Engineer: The binder covers a patch of helices and loops on the surface of a DJ-1/PfpI domain-containing protein. The target sequence is MTKRVLMVVTNHTTITDDHKTGLWLEEFAVPYLVFKEKGYDVKVASIQGGEVPLDPRSIEEKDPAWAEAEKELKNTARLSKDDATGFDAIFLPGGHGTMFDFPDNETLQYVLQQFAEDGRIIGAVCHGPSGLVNVTYKDGTPLVKGKTVTSFTDEEEREVQLDQYMPFLLESTLRLRGANFVHGEKWTDFSVRDGNLITGQNPQSSRSTAEKVVEALEEKGK

The starting design, a 92-residue minibinder, is DEERREAALEILEEALEEVEEQLEIAKEEGDKEAIKDLKRAVRYLREMLEAFSDPDFDISLFSFLLSFKMPDGTRFYVYFDEDGNLRFEEVN

A model of the two together, with the target as the first chain:
């Protein structure tokens, strides 16, 4: 059976009048290509559908190899509750835009709850874990409670000087939800797997996070 | 320490009371965007109060906590200043 992966990306463009944002291209493109190279079917959805905004900082040094993946962002499907079925894994790329349209999106919460209840694979990198902060199992238990996770760190957020503009600090909020938060050195590759939950710290972690998702999917396929 | 924790709890309680009052104003005015933002702020402030009330919780892990927008359009944030004191202030 061909494995099927749902990738969900942000549509949010603006932090402030002076700070534009969106999807962090590497965090989508590298995982997308990793999944496609394994022969997986990949569906790309966004919170609102349509064209996906890219964070201007994420395209300053883009790799030409990402062009195939970038085409998938021109006209995405809108995430719907029907996306809760028919996929073996969900992957949440980051970008500061996710801090604004992932945490309180009811459709994304519903989809992630179904993945969690079924024990299906959930991957998220950088700010993508912002989609997890308000997700619970059906019994009300936070999805991340007791799980070992990582994300874009409070230190990394302060270094890019966007901490004062965020609705919350992601690392701190994951800790408040009861997660066992771990991290590597800022701006280095760091990802962690706890059962069906795989998280990566920053853009440098995109490949290792995606590879852990692949590893988890191949274990279940046996 | 205990004195810093008690001071932080007082600021969090003050912020929660103000945000709850502003949420009621937003509900009376039917301002859907303000209601959404203020409900999020109430949730996080209550969670911070619970966590900071635990003497084993390390409050030094936080340097900036939360920002949100009031119905009149002004933005506020709750943060630790350079001296490690929790503040609840309007953003200029």
């Amino acid at each position: 059976m061909t494995k099927r992966v749902l990738m969900v990306v942000t549509n949010h463009t603006t932090i402030t009048d002076d700070h534009k944002t969106g999807l962090w291209l590497e965090e989508f493109a590298v995982p997308y290509l990793v999944f496609k190279e394994k022969g997986y079917d990949v569906k790309v959805a966004s919170i609102q559908g349509g064209e996906v905004p890219l964070d201007p900082r994420s395209i300053e040094e883009k790799d030409p190899a990402w062009a195939e993946a970038e085409k998938e962002l021109k006209n995405t499907a809108r995430l719907s509750k029907d996306d809760a079925t028919g996929f073996d894994a969900i992957f949440l790329p980051g970008g500061h835009g996710t801090m604004f349209d992932f945490p309180d999106n009811e459709t994304l919460q519903y989809v992630l709850q179904q993945f969690a209840e079924d024990g299906r694979i959930i991957g998220a990198v950088c700010h993508g874990p912002s989609g997890l902060v308000n997700v619970t199992y059906k019994d009300g238990t936070p999805l991340v409670k007791g799980k070992t996770v990582t994300s874009f760190t409070d230190e990394e957020e302060r270094e890019v000087q966007l901490d004062q503009y965020m609705p919350f600090l992601l690392e701190s909020t994951l800790r408040l939800r009861g997660a066992n938060f771990v991290h590597g050195e800022k701006w280095t590759d760091f990802s962690v797997r706890d059962g069906n939950l795989i998280t990566g710290q920053n853009p440098q972690s995109s490949r290792s996070t995606a590879e852990k998702v692949v590893e988890a999917l191949e274990e279940k396929g046996k | 320490d205990e004195e810093r924790r008690e001071a932080a709890l007082e600021i969090l309680e003050e912020a929660l009371e103000e945000v709850e009052e502003q949420l009621e104003i937003a509900k009376e005015e039917g301002d859907k965007e303000a209601i959404k933002d203020l409900k999020r702020a109430v949730r996080y402030l209550r969670e911070m109060l619970e966590a900071f009330s635990d003497p084993d919780f390390d409050i030094s892990l936080f340097s900036f906590l939360l920002s949100f927008k009031m119905p009149d359009g002004t933005r506020f944030y709750v943060y630790f200043d350079e001296d490690g004191n929790l503040r609840f202030e309007e953003v200029n």

What holds them together?

Analyst: The binder's second helix, the following loop and the first strand meet a mixed surface, including the target's nonpolar P167, F168, L169 and L176 and its charged R158, R175 and R177. Every structure and outcome here is computed, not measured.

Engineer: Is the first trial favourable for binding: R to H at position 43, A to W at 51 and S to R at 67?

Analyst: No, it is predicted to be unfavourable. In the binder's second helix, R43 lies near the target's like-charged R177, and A51 grazes L176. On the strand, S67 hydrogen-bonds to the backbone of target M166. The variant has no reliable pose. Larger side chains may crowd the interface, but no mutation is tested alone.

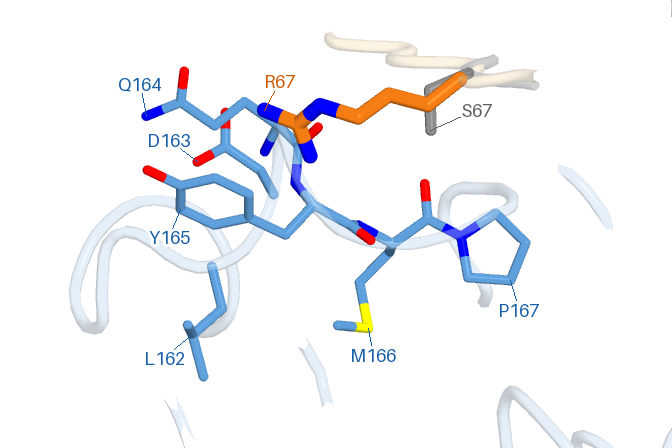
S to R at position 67, with the variant laid onto the earlier pose near target M166 and P167; old side chains are gray, new ones orange and target residues blue. Throughout, dashed lines are the polar contacts of just the one model drawn; a bond that most other predictions lack is treated as absent in the text.

Engineer: Would F to M at position 57 with L to N at 66 improve on the parent sequence, our best so far?

Analyst: No, it is a predicted lateral change. The binder's loop residue F57 only brushes target L176, and methionine makes no lasting contact. Strand position 66 skims P167 before, and P167 and F168 after. Both seem peripheral at this stage, and the parent stays.

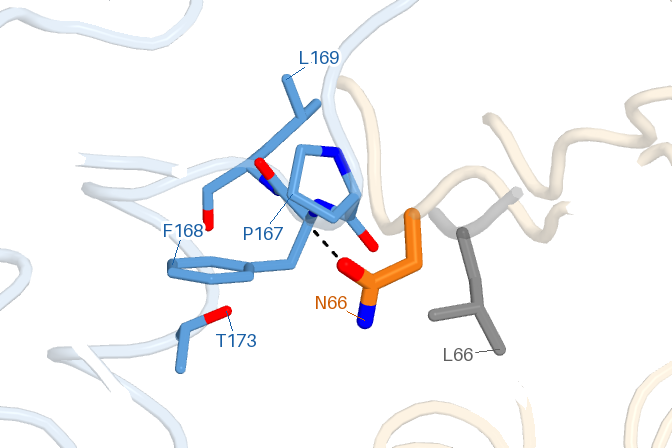
L to N at position 66, near target P167 and F168.

Engineer: Do R to S at position 40 and Y to K at 44 leave binding better or worse?

Analyst: Worse, by prediction. From the helix, binder R40 rests against target P167 and hydrogen-bonds to its backbone, while Y44 lies against F168. The variant cannot be placed confidently. Serine probably lacks the reach, and lysine offers no ring to F168; either could matter.

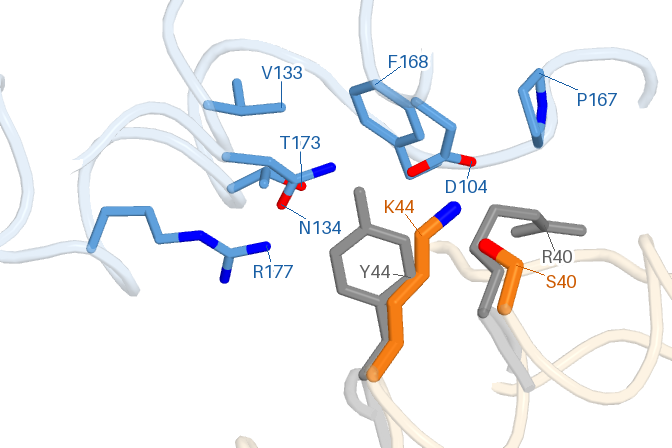
Y to K at position 44 and R to S at 40, with target P167 and F168.

Engineer: What should E to L at position 47 and M to Y at 48 do to binding strength?

Analyst: Probably strengthen it, the prediction says. Binder E47 gives up a salt bridge with target R177, and leucine lightly touches L176 and R177. Its helix neighbour Y48 covers L176, as methionine did, and R43 gains contact with target N134. More nonpolar surface around L176 may outweigh the lost charge pair. Both mutations enter the parent sequence.

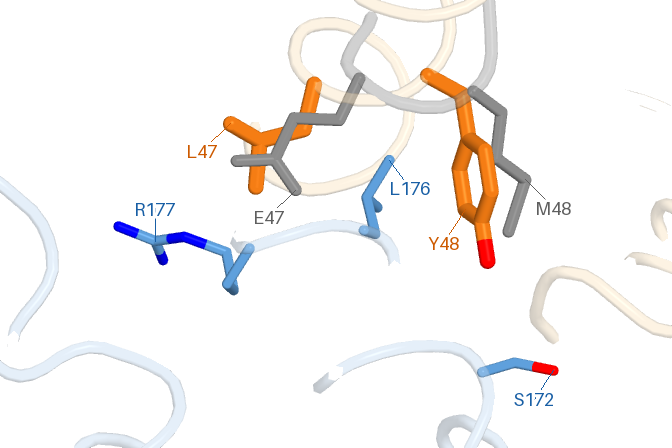
E to L at position 47 and M to Y at 48, with target L176 and R177.

Engineer: Are A to L at position 51 and F to L at 64 favourable?

Analyst: No, they are predicted to be strongly unfavourable, with no dependable pose. Binder A51 just reaches target L176, and F64, on the strand, leans on L169. Leucine might be too large at the first site or a poor substitute for the ring at the second.

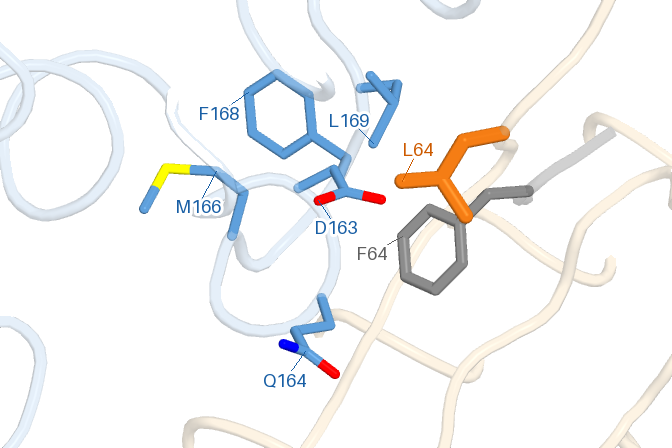
F to L at position 64, near target D163 and L169.

Engineer: Would Y to V at position 44 with L to Q at 47 be an improvement?

Analyst: No, a predicted setback. Binder Y44 lies against target F168 and T173, whereas the shorter valine holds no steady contact. Glutamine at 47 still grazes L176 but leaves R177. The lost ring is a plausible cause, though the polar glutamine may contribute.

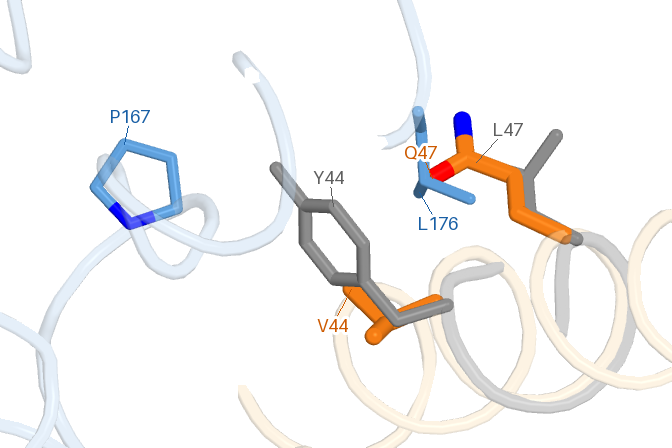
Y to V at position 44 and L to Q at 47, with the old binder laid onto the new pose near target P167 and L176.

Engineer: Is binding better or worse with L to F at position 47 and S to G at 67?

Analyst: Much worse, as modelled. Binder L47 sits at the edge of target L176 and R177, while S67 hydrogen-bonds to the backbones of M166 and P167. No convincing pose emerges. Glycine removes the hydroxyl and may loosen the strand, and phenylalanine may fit poorly.

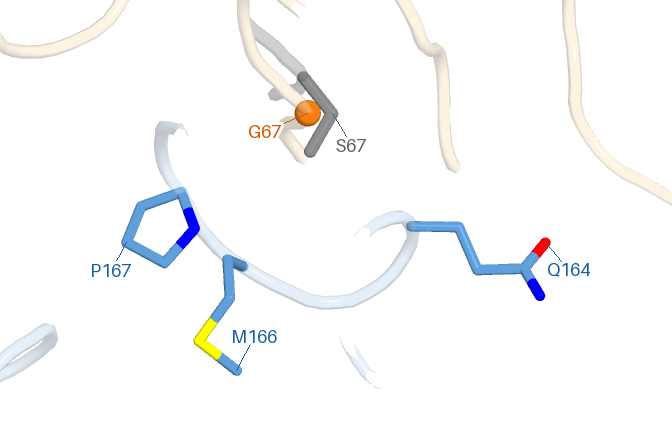
S to G at position 67, with target M166 and P167.

Engineer: What do you expect from R to K at position 40, L to M at 47 and A to L at 51?

Analyst: Much weaker predicted binding, and an uncertain pose. In the parent, binder R40 pairs with target D104 and rests on P167, and the other two brush L176. Lysine keeps the charge and methionine stays nonpolar. Every enlargement of A51 accompanies a loss, suggesting limited room, though other mutations always come with it.

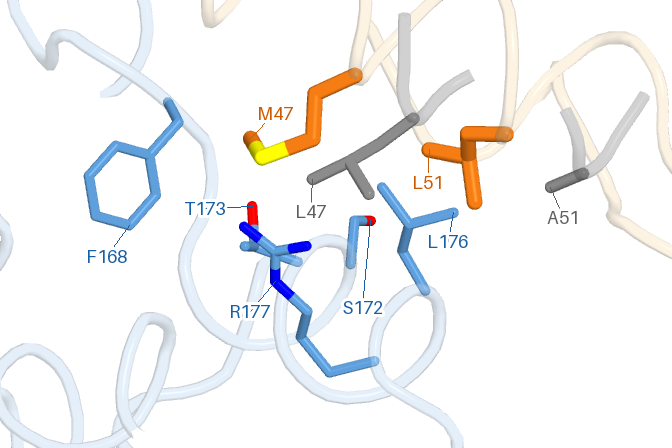
L to M at position 47 and A to L at 51, near target L176 and R177.

Engineer: Is it favourable to change R to L at position 43, F to K at 62 and Y to F at 77?

Analyst: No, it is computed to be highly unfavourable. Binder R43 forms a salt bridge with target D104 and touches N134, loop residue F62 covers S172 and L176, and Y77, on the second strand, hydrogen-bonds to Q164. The variant has no trustworthy pose. Placing a charge against L176 or removing tyrosine's hydroxyl could be costly, but the causes cannot be separated.

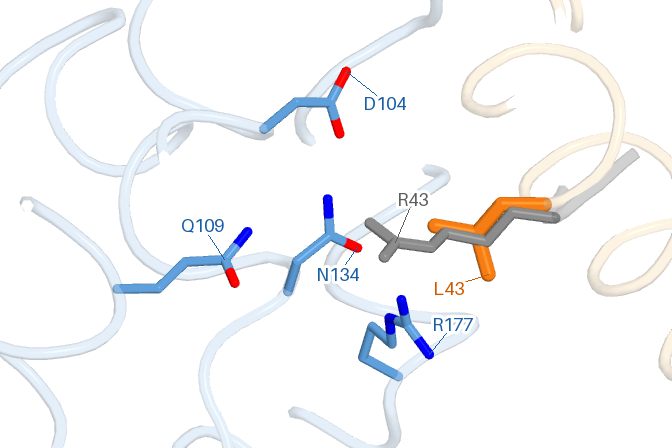
R to L at position 43, with target D104 and N134.

Engineer: Would L to I at position 45 with F to V at 62 improve on the parent?

Analyst: Yes, a predicted improvement. Helix position 45 has no stable target contact either way. V62 keeps phenylalanine's contacts with target S172 and L176 and adds R175. The backbones of binder L61 and S63 gain hydrogen bonds to R175 and S172, and R40 bonds to the P167 backbone, although some contacts from R43, F64 and S67 go. A smaller nonpolar side chain may let the loop settle closer. Both mutations carry forward.

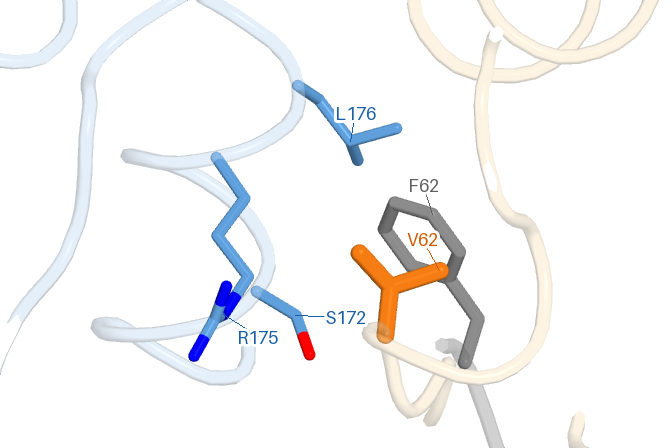
F to V at position 62, with target S172, R175 and L176.

Engineer: Better or worse with R to K at position 43, L to F at 61 and L to I at 66?

Analyst: Far worse in the prediction. Binder K43 keeps the salt bridge with target D104, and I66 still skims P167. F61 touches R175 but loses leucine's backbone hydrogen bond to it. V62 also leaves S172 and R175, and S63 loses its bond to S172, so the ring may be displacing the loop.

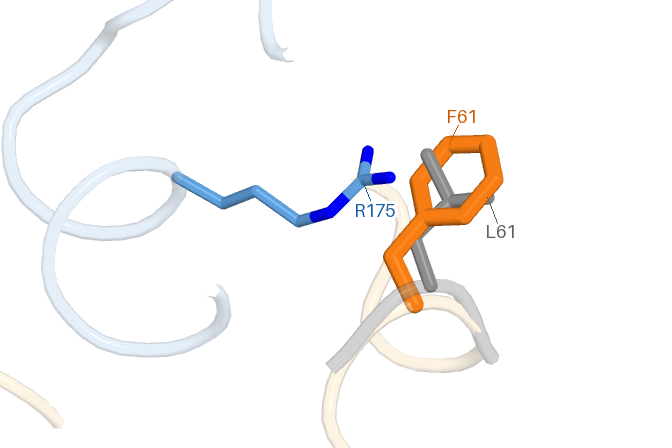
L to F at position 61, with target R175.

Engineer: What would R to L at position 43, F to R at 57 and S to V at 63 do?

Analyst: They are expected to weaken binding greatly, leaving no credible pose. In the parent, binder R43 pairs with target D104, F57 now rests on L176, and S63 hydrogen-bonds to R158 and, through its backbone, S172. Arginine may suit L176 poorly, and branched valine may strain the loop.

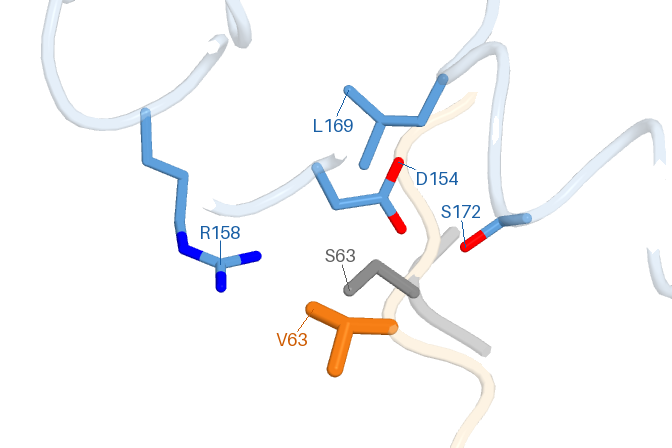
S to V at position 63, with target R158 and S172.

Engineer: Are Y to L at position 48 and L to A at 61 favourable?

Analyst: No, they are predicted to be very unfavourable. Binder L48 still meets target L176, but A61 hardly reaches R175 and the backbone hydrogen bond disappears. Leucine's fit along that arginine may help seat the loop, though losing the tyrosine could also count.

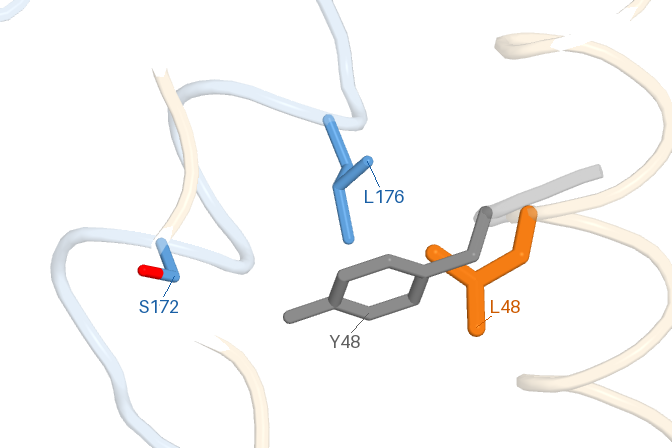
Y to L at position 48, with target S172 and L176.

Engineer: Would L to V at position 47, F to R at 57 and L to M at 61 be an improvement?

Analyst: No, a large predicted setback. Binder V47 keeps target R177 but loses L176. R57 trades packing on L176 for a bond to its backbone and contact with G178, close to the like-charged K145. M61 touches R175 without the backbone bond, and V62 slips off S172 and R175. Less cover on L176 and a shifted loop probably outweigh the contacts gained elsewhere.

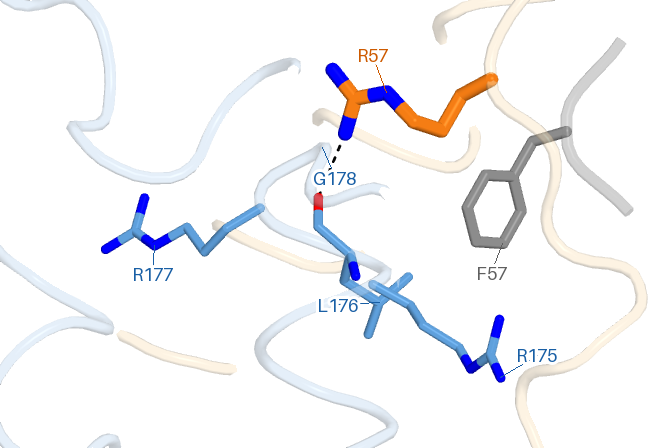
F to R at position 57, near target R175, L176 and G178.

Engineer: Is binding better or worse with R to A at position 43, F to Y at 52 and S to R at 63?

Analyst: Far better, by prediction. Binder position 43 loses its salt bridge with target D104, but R40 takes it up. Helix position 52 loses a faint touch on L176. R63 gives up serine's hydrogen bond to R158, keeps the backbone bond to S172 and lies against D154 and L169. Its long side chain may fill that space well despite the nearby positive R158. Binder L66 also gains F168, and S67 bonds to the Q164 backbone. No mutation earns the credit alone, and all are kept.

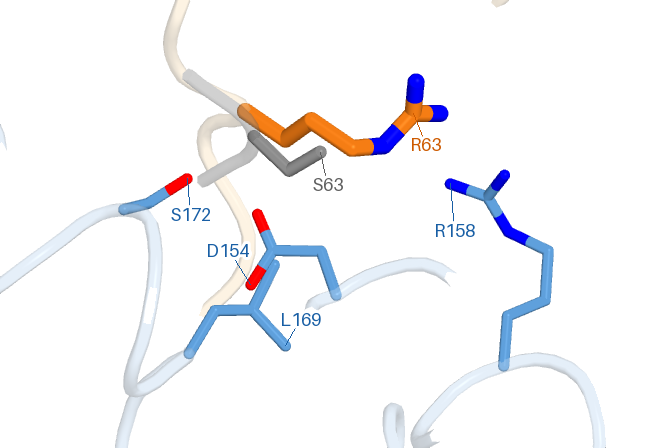
S to R at position 63, with target D154, R158, L169 and S172.

Engineer: Which design is best overall?

Analyst: That variant, predicted to bind far better than the start, with a confidently modelled interface: DEERREAALEILEEALEEVEEQLEIAKEEGDKEAIKDLKRAVAYIRLYLEAYSDPDFDISLVRFLLSFKMPDGTRFYVYFDEDGNLRFEEVN

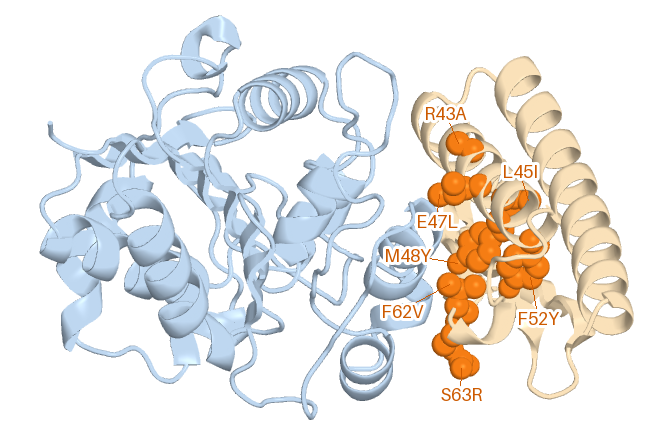
The final complex, with the target pale blue, the binder pale orange and side chains that differ from the start as orange spheres.

Engineer: What does this target want from a binder?

Analyst: The predictions favour nonpolar cover around target L176, from binder L47, Y48, F57 and V62, and an aromatic ring at 44 against F168. They favour leucine at 61 along R175 and a long arginine at 63 beside D154 and L169, with the loop's backbone bonded to R175 and S172. Binder R40 serves D104 and P167, while S67 and Y77 meet the stretch from Q164 to M166. Salt bridges from 43 and 47 appear dispensable.

Since the mutations come in groups, the warnings are tentative: avoid bulk at 51, positive charge at 57 or 62, and replacing Y44, L61 or S67.